# Mutating a minibinder against acylphosphatase

The target was an acylphosphatase from Planctomycetota.

Target sequence: MADTAKKIIYKGRVQGVGFRYTASRIADRYELKGYVKNLPDGSVEIFAQGHPDDIQDFIADLQETFAAHIRDREMHKQEPSGRYQGFGIAF

Starting minibinder: MTVYLKDPKGIISKADIFKLSENTYIVEITFKAFGETETASTSVTKRLLKDLLSDPDNTFLFGFAKDVVDDARQKLKEAYEEAGLLQ

Predicted complex (target, then binder):
């Protein structure tokens, strides 16, 4: 199966709560590539690339883990990129 | 519960963990910023806490703590700059 990619913007009390680290651990578990970073407006951006089922599982796990913190999310389909070798915290 | 963290940079020293409710814990991280000892706290689910404590070397908890502290240090820096206390 060909990889897909998504960009997800998480809103709420999502900065300074261990969100980026936890997202990177979950993403590694599903062998996803991409990044997670804090945005200046207080939101968190994730780019996740991999098998569609793995991306779905990653989103579900992250949502369950931070349900008390996440107030909203926006998701956008993206084209896969060859530039990512793993999943990391970006700045 | 107190977990002492081995930070090679000497910035983060420990995490104090308190039960808030059946499924919620508070993790309070002690760290150094701008010549002072500070704390930053966040809530975690019981499930997340179990995962953070699953590593015998506390690598997971330390990585979590760095994310909390990086944000706290940045916000403190911004507050000092807005007040004219840093250059």
């Amino acid at each position: 199966m060909a990889d897909t990619a998504k960009k997800i913007i998480y809103k709420g009390r999502v900065q300074g709560v261990g969100f980026r680290y936890t997202a990177s651990r979950i993403a590694d578990r599903y062998e996803l590539k991409g990044y997670v970073k804090n945005l200046p407006d207080g939101s968190v951006e994730i780019f996740a690339q991999g098998h569609p089922d793995d991306i779905q599982d990653f989103i579900a796990d992250l949502q369950e883990t931070f349900a008390a913190h996440i107030r909203d999310r926006e998701m956008h389909k993206q084209e896969p990129s060859g530039r990512y070798q793993g999943f990391g915290i970006a700045f | 519960m107190t977990v002492y963290l081995k930070d090679p940079k000497g910035i983060i020293s420990k995490a104090d963990i308190f039960k808030l409710s059946e499924n919620t814990y508070i993790v309070e991280i002690t760290f150094k910023a701008f010549g002072e000892t500070e704390t930053a706290s966040t809530s975690v689910t019981k499930r997340l806490l179990k995962d953070l404590l699953s590593d015998p070397d506390n690598t997971f908890l330390f990585g979590f703590a760095k994310d909390v502290v990086d944000d706290a240090r940045q916000k403190l820096k911004e507050a000092y700059e807005e007040a004219g206390l840093l250059q």

All structures and binding effects were computed, not measured, with each design judged by a model's score for its interface.

## Round 1: T59I, G63Y, V68Y and D71H

Four mutations went into binder helix 2, where T59 and G63 grazed target Y21, V68 rested on target V17, and D71 lay against target Q15 and G16. The variant was a far poorer predicted binder, so the starting sequence remained the working design. The model could not place it reliably, and no single mutation could be blamed.

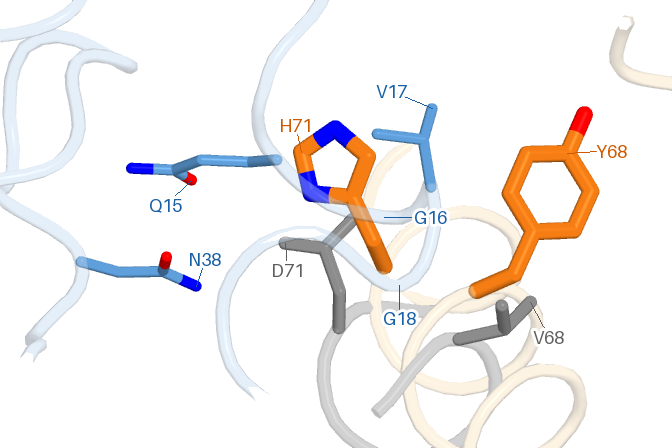
D71H and V68Y, with old side chains in gray, new ones in orange, and target Q15, G16, V17, G18 and N38 in blue. Here and below, any dashes link polar atoms that lie close in one sampled model; the text follows the consensus of the predictions, so the two can differ.

## Round 2: D70T

D70T replaced a helix 2 aspartate that only brushed target R20. The modelled interface deteriorated sharply, and the mutation was dropped. No dependable pose emerged. A negative charge near the arginine may have mattered, but so marginal a contact hardly explained the size of the loss.

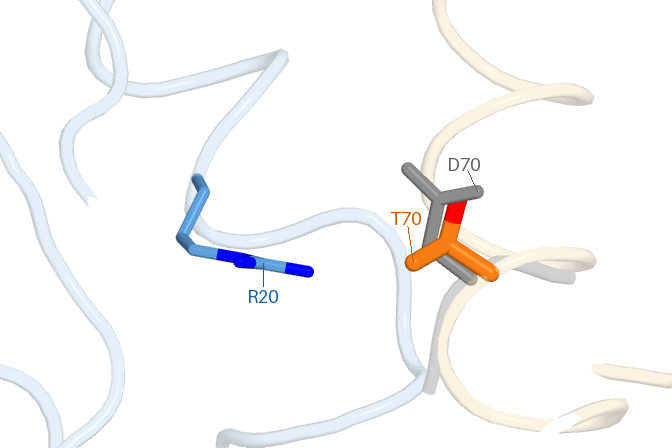
D70T beside target R20.

## Round 3: T59Y

T59Y put a large aromatic side chain on helix 2, where threonine had just reached target Y21. This design was far inferior by the score, and T59 stayed. The complex was too uncertain to interpret, though the ring may have lacked room.

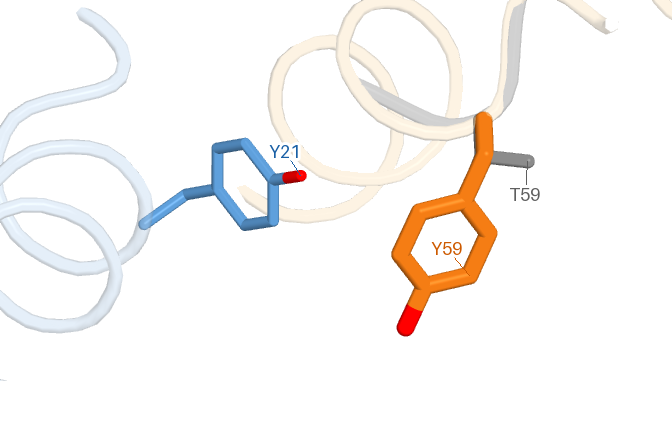
T59Y near target Y21, with the variant superposed on the earlier pose.

## Round 4: F64W

F64W enlarged the helix 2 ring that sat against target V17, G18 and Y21. The variant was predicted to bind better and became the working design.

Tryptophan covered the same residues, probably more fully with its broader indole. Nearby, binder D67 gave up its hydrogen bond to the backbone of target G18, gained bonds to the backbone of R20 and Y21, and settled against Y21. Part of the benefit may have come from this reseating.

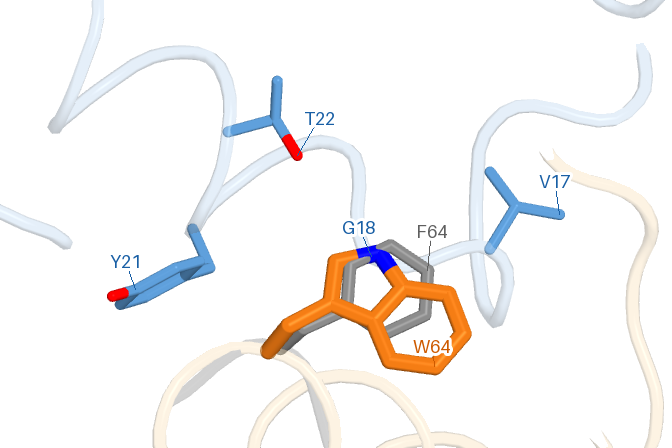
F64W among target V17, G18, Y21 and T22.

## Round 5: D67Q

D67Q exchanged that helix 2 aspartate for a longer, neutral amide. D67 had nestled against target G18, R20 and Y21, hydrogen-bonding to the backbone of R20 and Y21 and forming a salt bridge with R20. The mutant underperformed badly in silico and was discarded. It had no reliable pose. A carboxylate can accept bonds from backbone NH groups at the start of a helix while pairing with an arginine, and glutamine presumably could not do both jobs.

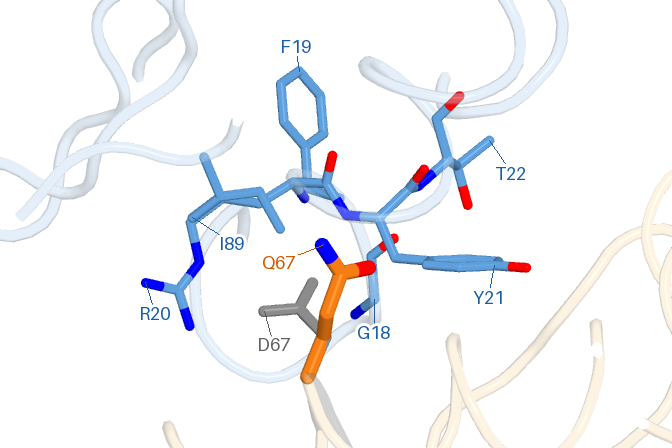
D67Q overlaid on the earlier pose, with target G18, F19, R20, Y21 and T22.

## Round 6: T42Y, L48H, F60M and D67E

T42 on binder strand 4 had contacted target V17, L48 on helix 1 target T65, and F60 on helix 2 target R25, while D67 gripped the target around R20. With all four mutated, predicted binding was far worse, and none was kept. The binding mode was unresolved. Glutamate preserved the charge at 67 and perhaps overreached the backbone site, but its effect could not be separated from the others.

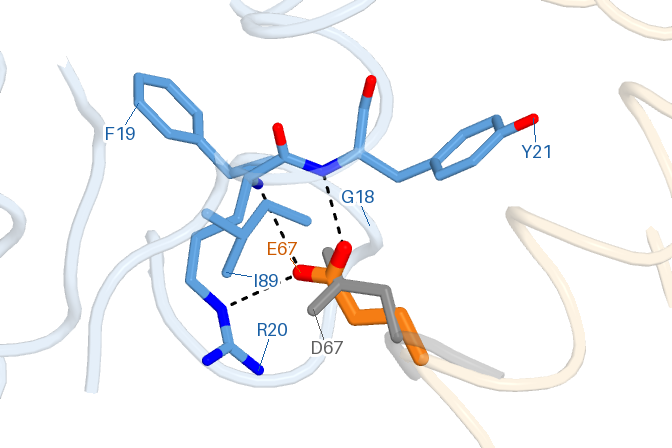
D67E with target G18, F19, R20 and Y21.

## Round 7: T42Y, D51Y, F60W and D71L

In the working design, T42 touched target V17, while D51 on helix 1 formed a salt bridge with target R25 and F60 leaned on the same arginine. D71 lay against target G16, hydrogen-bonded to its backbone and to target N38, and paired with target R20. The combined mutant was far inferior by the score and was set aside. No convincing complex formed; lost salt bridges and added bulk were both plausible causes.

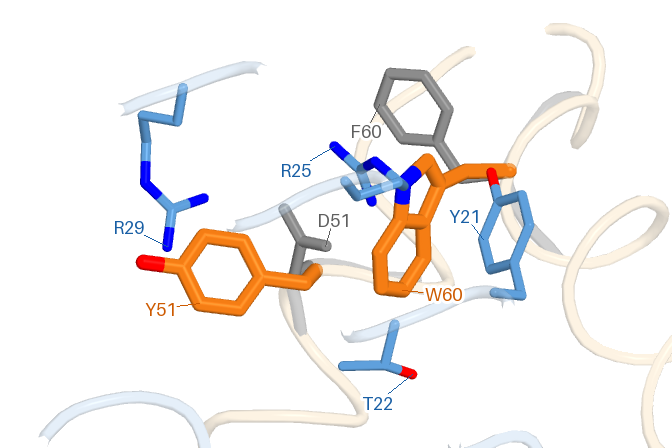
F60W and D51Y superposed on the earlier pose, near target Y21, T22, R25 and R29.

## Round 8: D71K

D71K reversed the charge of the helix 2 residue that linked target G16, R20 and N38. The modelled interface deteriorated severely, so the aspartate was retained. Lysine's position could not be established, but it would be expected to repel target R20 and could not accept hydrogen bonds as the carboxylate could.

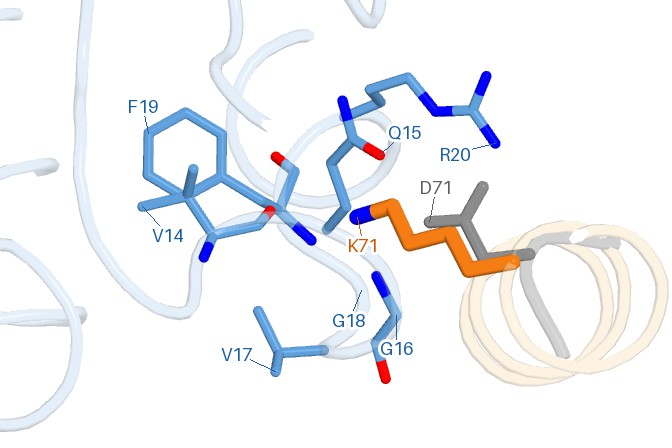
D71K laid onto the earlier pose, alongside target V14 through R20.

## Round 9: D71F

D71F offered target G16, R20 and N38 a nonpolar ring in place of the same aspartate. It gave a poorer predicted binder and was not adopted. The pose was again uncertain. The penalty was smaller than with lysine, consistent with losing the polar contacts without also adding repulsion.

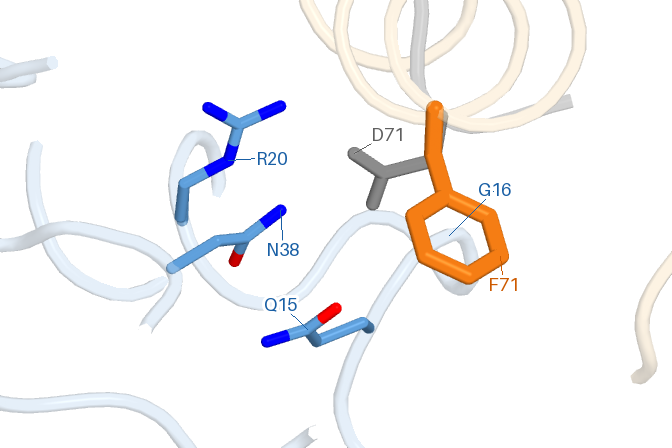
D71F with target Q15, G16, R20 and N38.

## Round 10: T42I, F60I, D67L and D71G

Isoleucines replaced T42, next to target V17, and F60, next to target R25, while leucine and glycine replaced the aspartates that engaged target R20 and the nearby backbone. The result was predicted to bind far worse, leaving the working design unchanged. The model found no trustworthy arrangement. Removing both carboxylates was a likely cause, although this round did not isolate it.

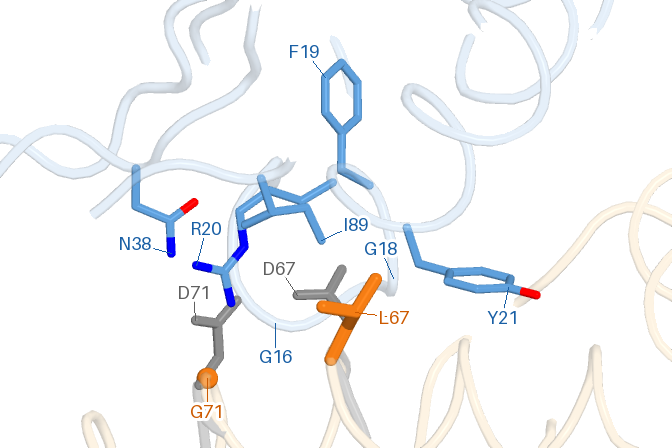
D67L and D71G overlaid on the earlier pose, with target G16, G18, F19, R20, Y21 and N38.

## Round 11: W64S

W64S cut the helix 2 indole lying over target V17, G18 and Y21 down to a small polar side chain. The variant underperformed heavily in silico, and tryptophan stayed. There was no secure pose to inspect, but serine probably left that patch uncovered.

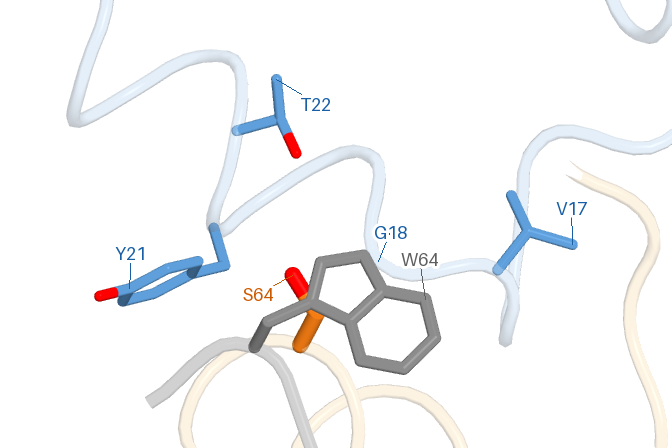
W64S opposite target V17, G18, Y21 and T22.

## Round 12: V68I

V68I added a carbon to the helix 2 valine resting on target V17. Predicted binding was essentially unchanged, and the working design kept valine. Isoleucine reached target G16 and G18 as well as V17, so the extra bulk seemed to be accommodated without being useful.

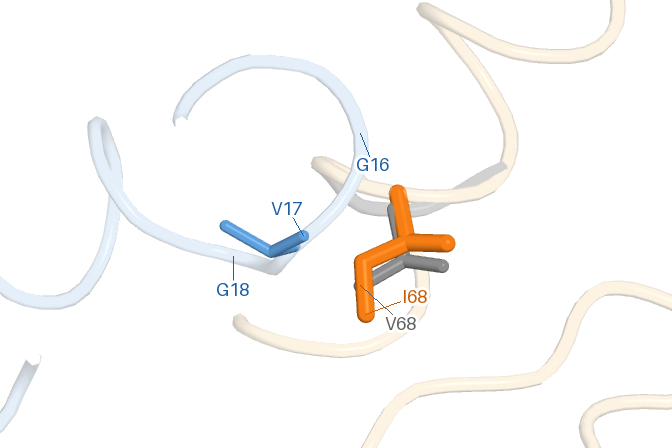
V68I beside target G16, V17 and G18.

## Round 13: G63Y

G63Y, now on its own, gave a side chain to the helix 2 glycine that had skimmed target Y21. The design was far superior by the score and took over as the working design.

The new tyrosine lay against target Y21, probably burying aromatic surface that glycine had left open. Replacing glycine may also have steadied the helix. The loss in round 1 therefore seemed to stem from the accompanying mutations or the earlier F64 background, a reminder that a losing set can conceal a useful change.

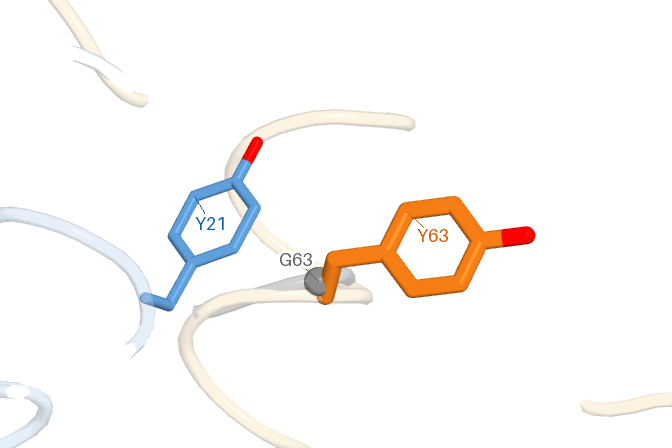
G63Y next to target Y21.

## Round 14: D51L, F60I, D67H and D71E

These mutations altered D51 and F60, both partners of target R25, together with D67 and D71, which held target R20 and the surrounding backbone. The variant was a much poorer predicted binder and went no further. It could not be placed with confidence. Two acids had been removed and a third lengthened, plausibly disrupting the pairing with both arginines.

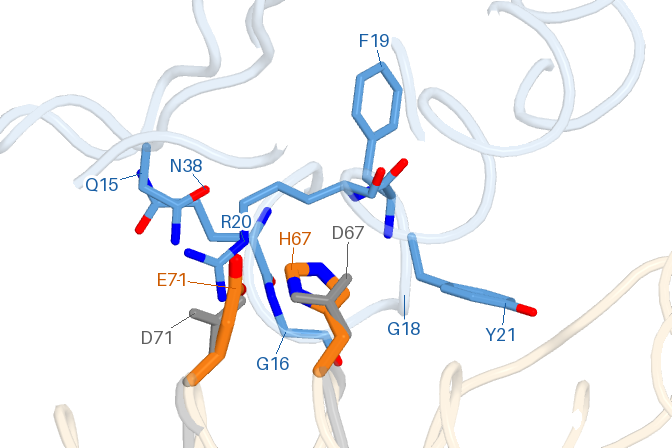
D67H and D71E superposed on the earlier pose, with target G16, G18, R20, Y21 and N38.

## Round 15: A83E

A83E introduced a charge near the end of helix 2, where alanine had no persistent contact with the target. The two designs were about level by the score, and A83 remained. Glutamate found no lasting partner either, suggesting that negative charge offered little away from the interface.

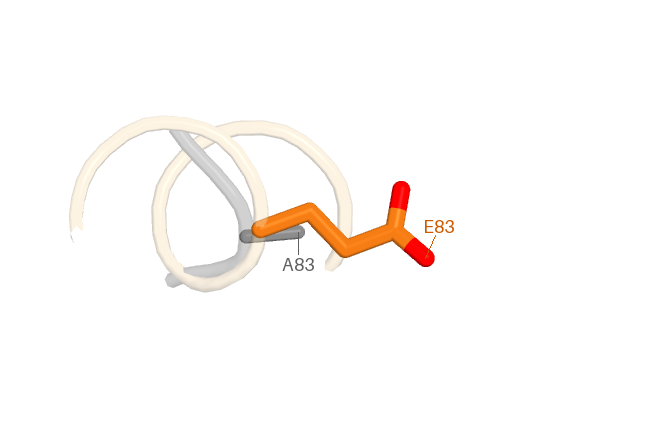
A83E, with no target residue near enough to be drawn.

## Round 16: D67H

D67H alone substituted an imidazole for the carboxylate that paired with target R20 and bonded to the backbone of R20 and Y21. The modelled interface deteriorated greatly, and the mutation was rejected. As with glutamine, no clear pose resulted. A bulkier, largely neutral side chain apparently could not stand in for a compact anion.

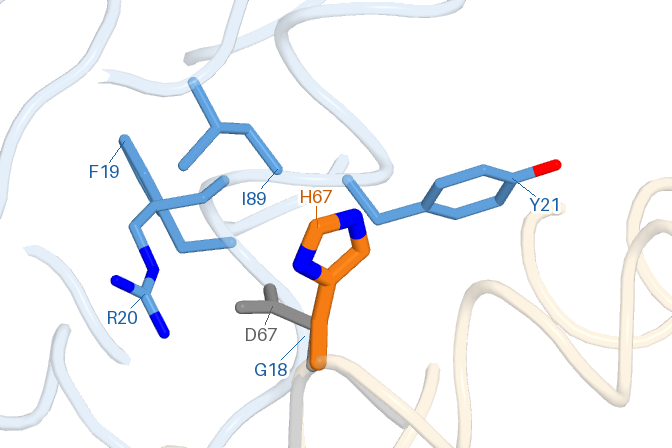
D67H laid onto the earlier pose, near target G18, F19, R20 and Y21.

## Round 17: K9I, S43T, L48H and F60H

Binder K9 sat in a loop with no regular target contact, and S43 on strand 4 only grazed target H69. L48 on helix 1 rested against target T65, and F60 on helix 2 against target R25. The combination outperformed the working design in silico, and all four mutations were carried forward.

I9 and T43 made no new contacts. H48 kept the contact with target T65, added F66 and hydrogen-bonded to T22. H60 stayed against target R25 and hydrogen-bonded to both it and Y21. Binder W64 also gained a hydrogen bond to the backbone of target V17. The histidines, combining flat rings with polar nitrogens, were the likeliest contributors, but neither was tested alone, and L48H had also been part of the losing set in round 6.

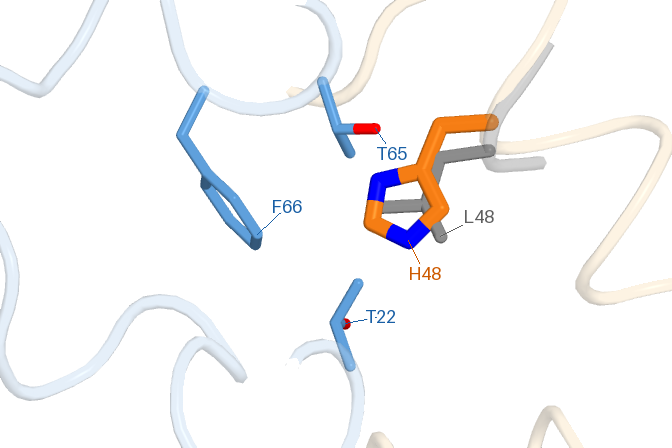
L48H with target T22, T65 and F66.

## Round 18: W64F

W64F restored the original phenylalanine on helix 2, where tryptophan now covered target G18 and Y21 and bonded to the V17 backbone. The revertant was predicted to bind far worse, so W64 was retained.

Phenylalanine touched target V17 and G18 but no longer Y21, and it had no ring NH to donate. Binder D67 shifted a backbone hydrogen bond from target Y21 to G18, while binder D71 picked up target Q15 and lost its salt bridge with R20. Together with round 4, this suggested that the indole helped seat the neighbouring aspartates.

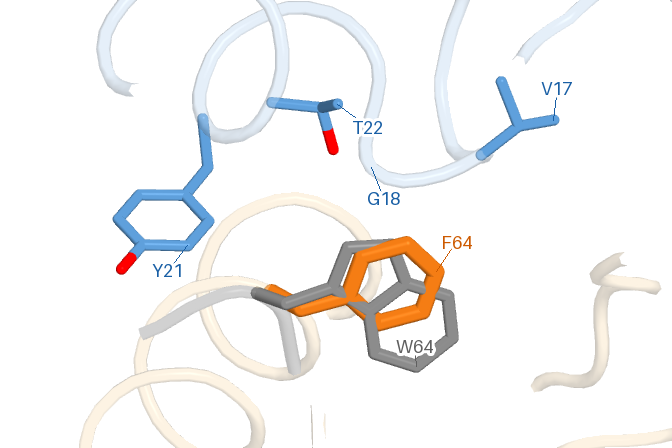
W64F among target V17, G18, Y21 and T22.

## The final design and what the target favored

The best design came from round 17. It carried K9I, S43T, L48H, F60H, G63Y and F64W, had a confidently modelled interface, and was a far better predicted binder than the start.

Final sequence: MTVYLKDPIGIISKADIFKLSENTYIVEITFKAFGETETASTTVTKRHLKDLLSDPDNTHLFYWAKDVVDDARQKLKEAYEEAGLLQ

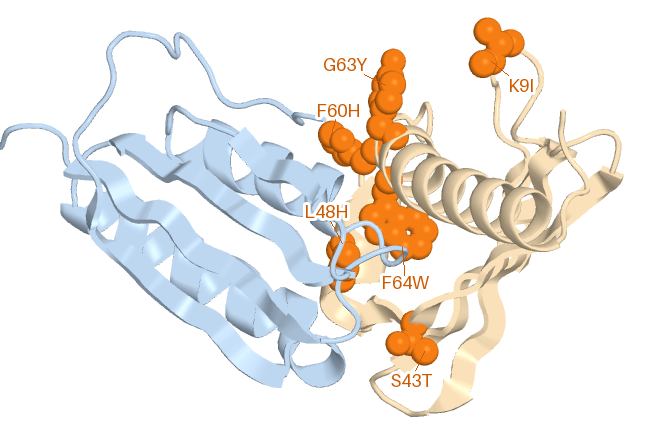
The final complex, with the target in pale blue, the binder in pale orange, and side chains that differ from the start as orange spheres.

The predictions favored a binder helix presenting large aromatics and short acids to the target's Q15 to G18 loop and the helix after it. Binder Y63 and W64 covered target Y21, with the indole also reaching G18 and the V17 backbone. Binder D67 engaged the backbone of target F19 to Y21, D71 bonded to target G16 and N38, and both paired with target R20.

Around that core, the best model placed binder H48 by target T22, T65 and F66, and H60 by target Y21 and R25, though these histidines were supported only as part of a group. Binder R47 and D51 formed salt bridges with target E64 and R25, respectively. Binder T42 and V68 met target V17, with isoleucine serving about equally at 68.

The predictions argued against replacing binder D67 or D71, shrinking W64, or introducing T59Y or D70T, however peripheral those last two sites looked.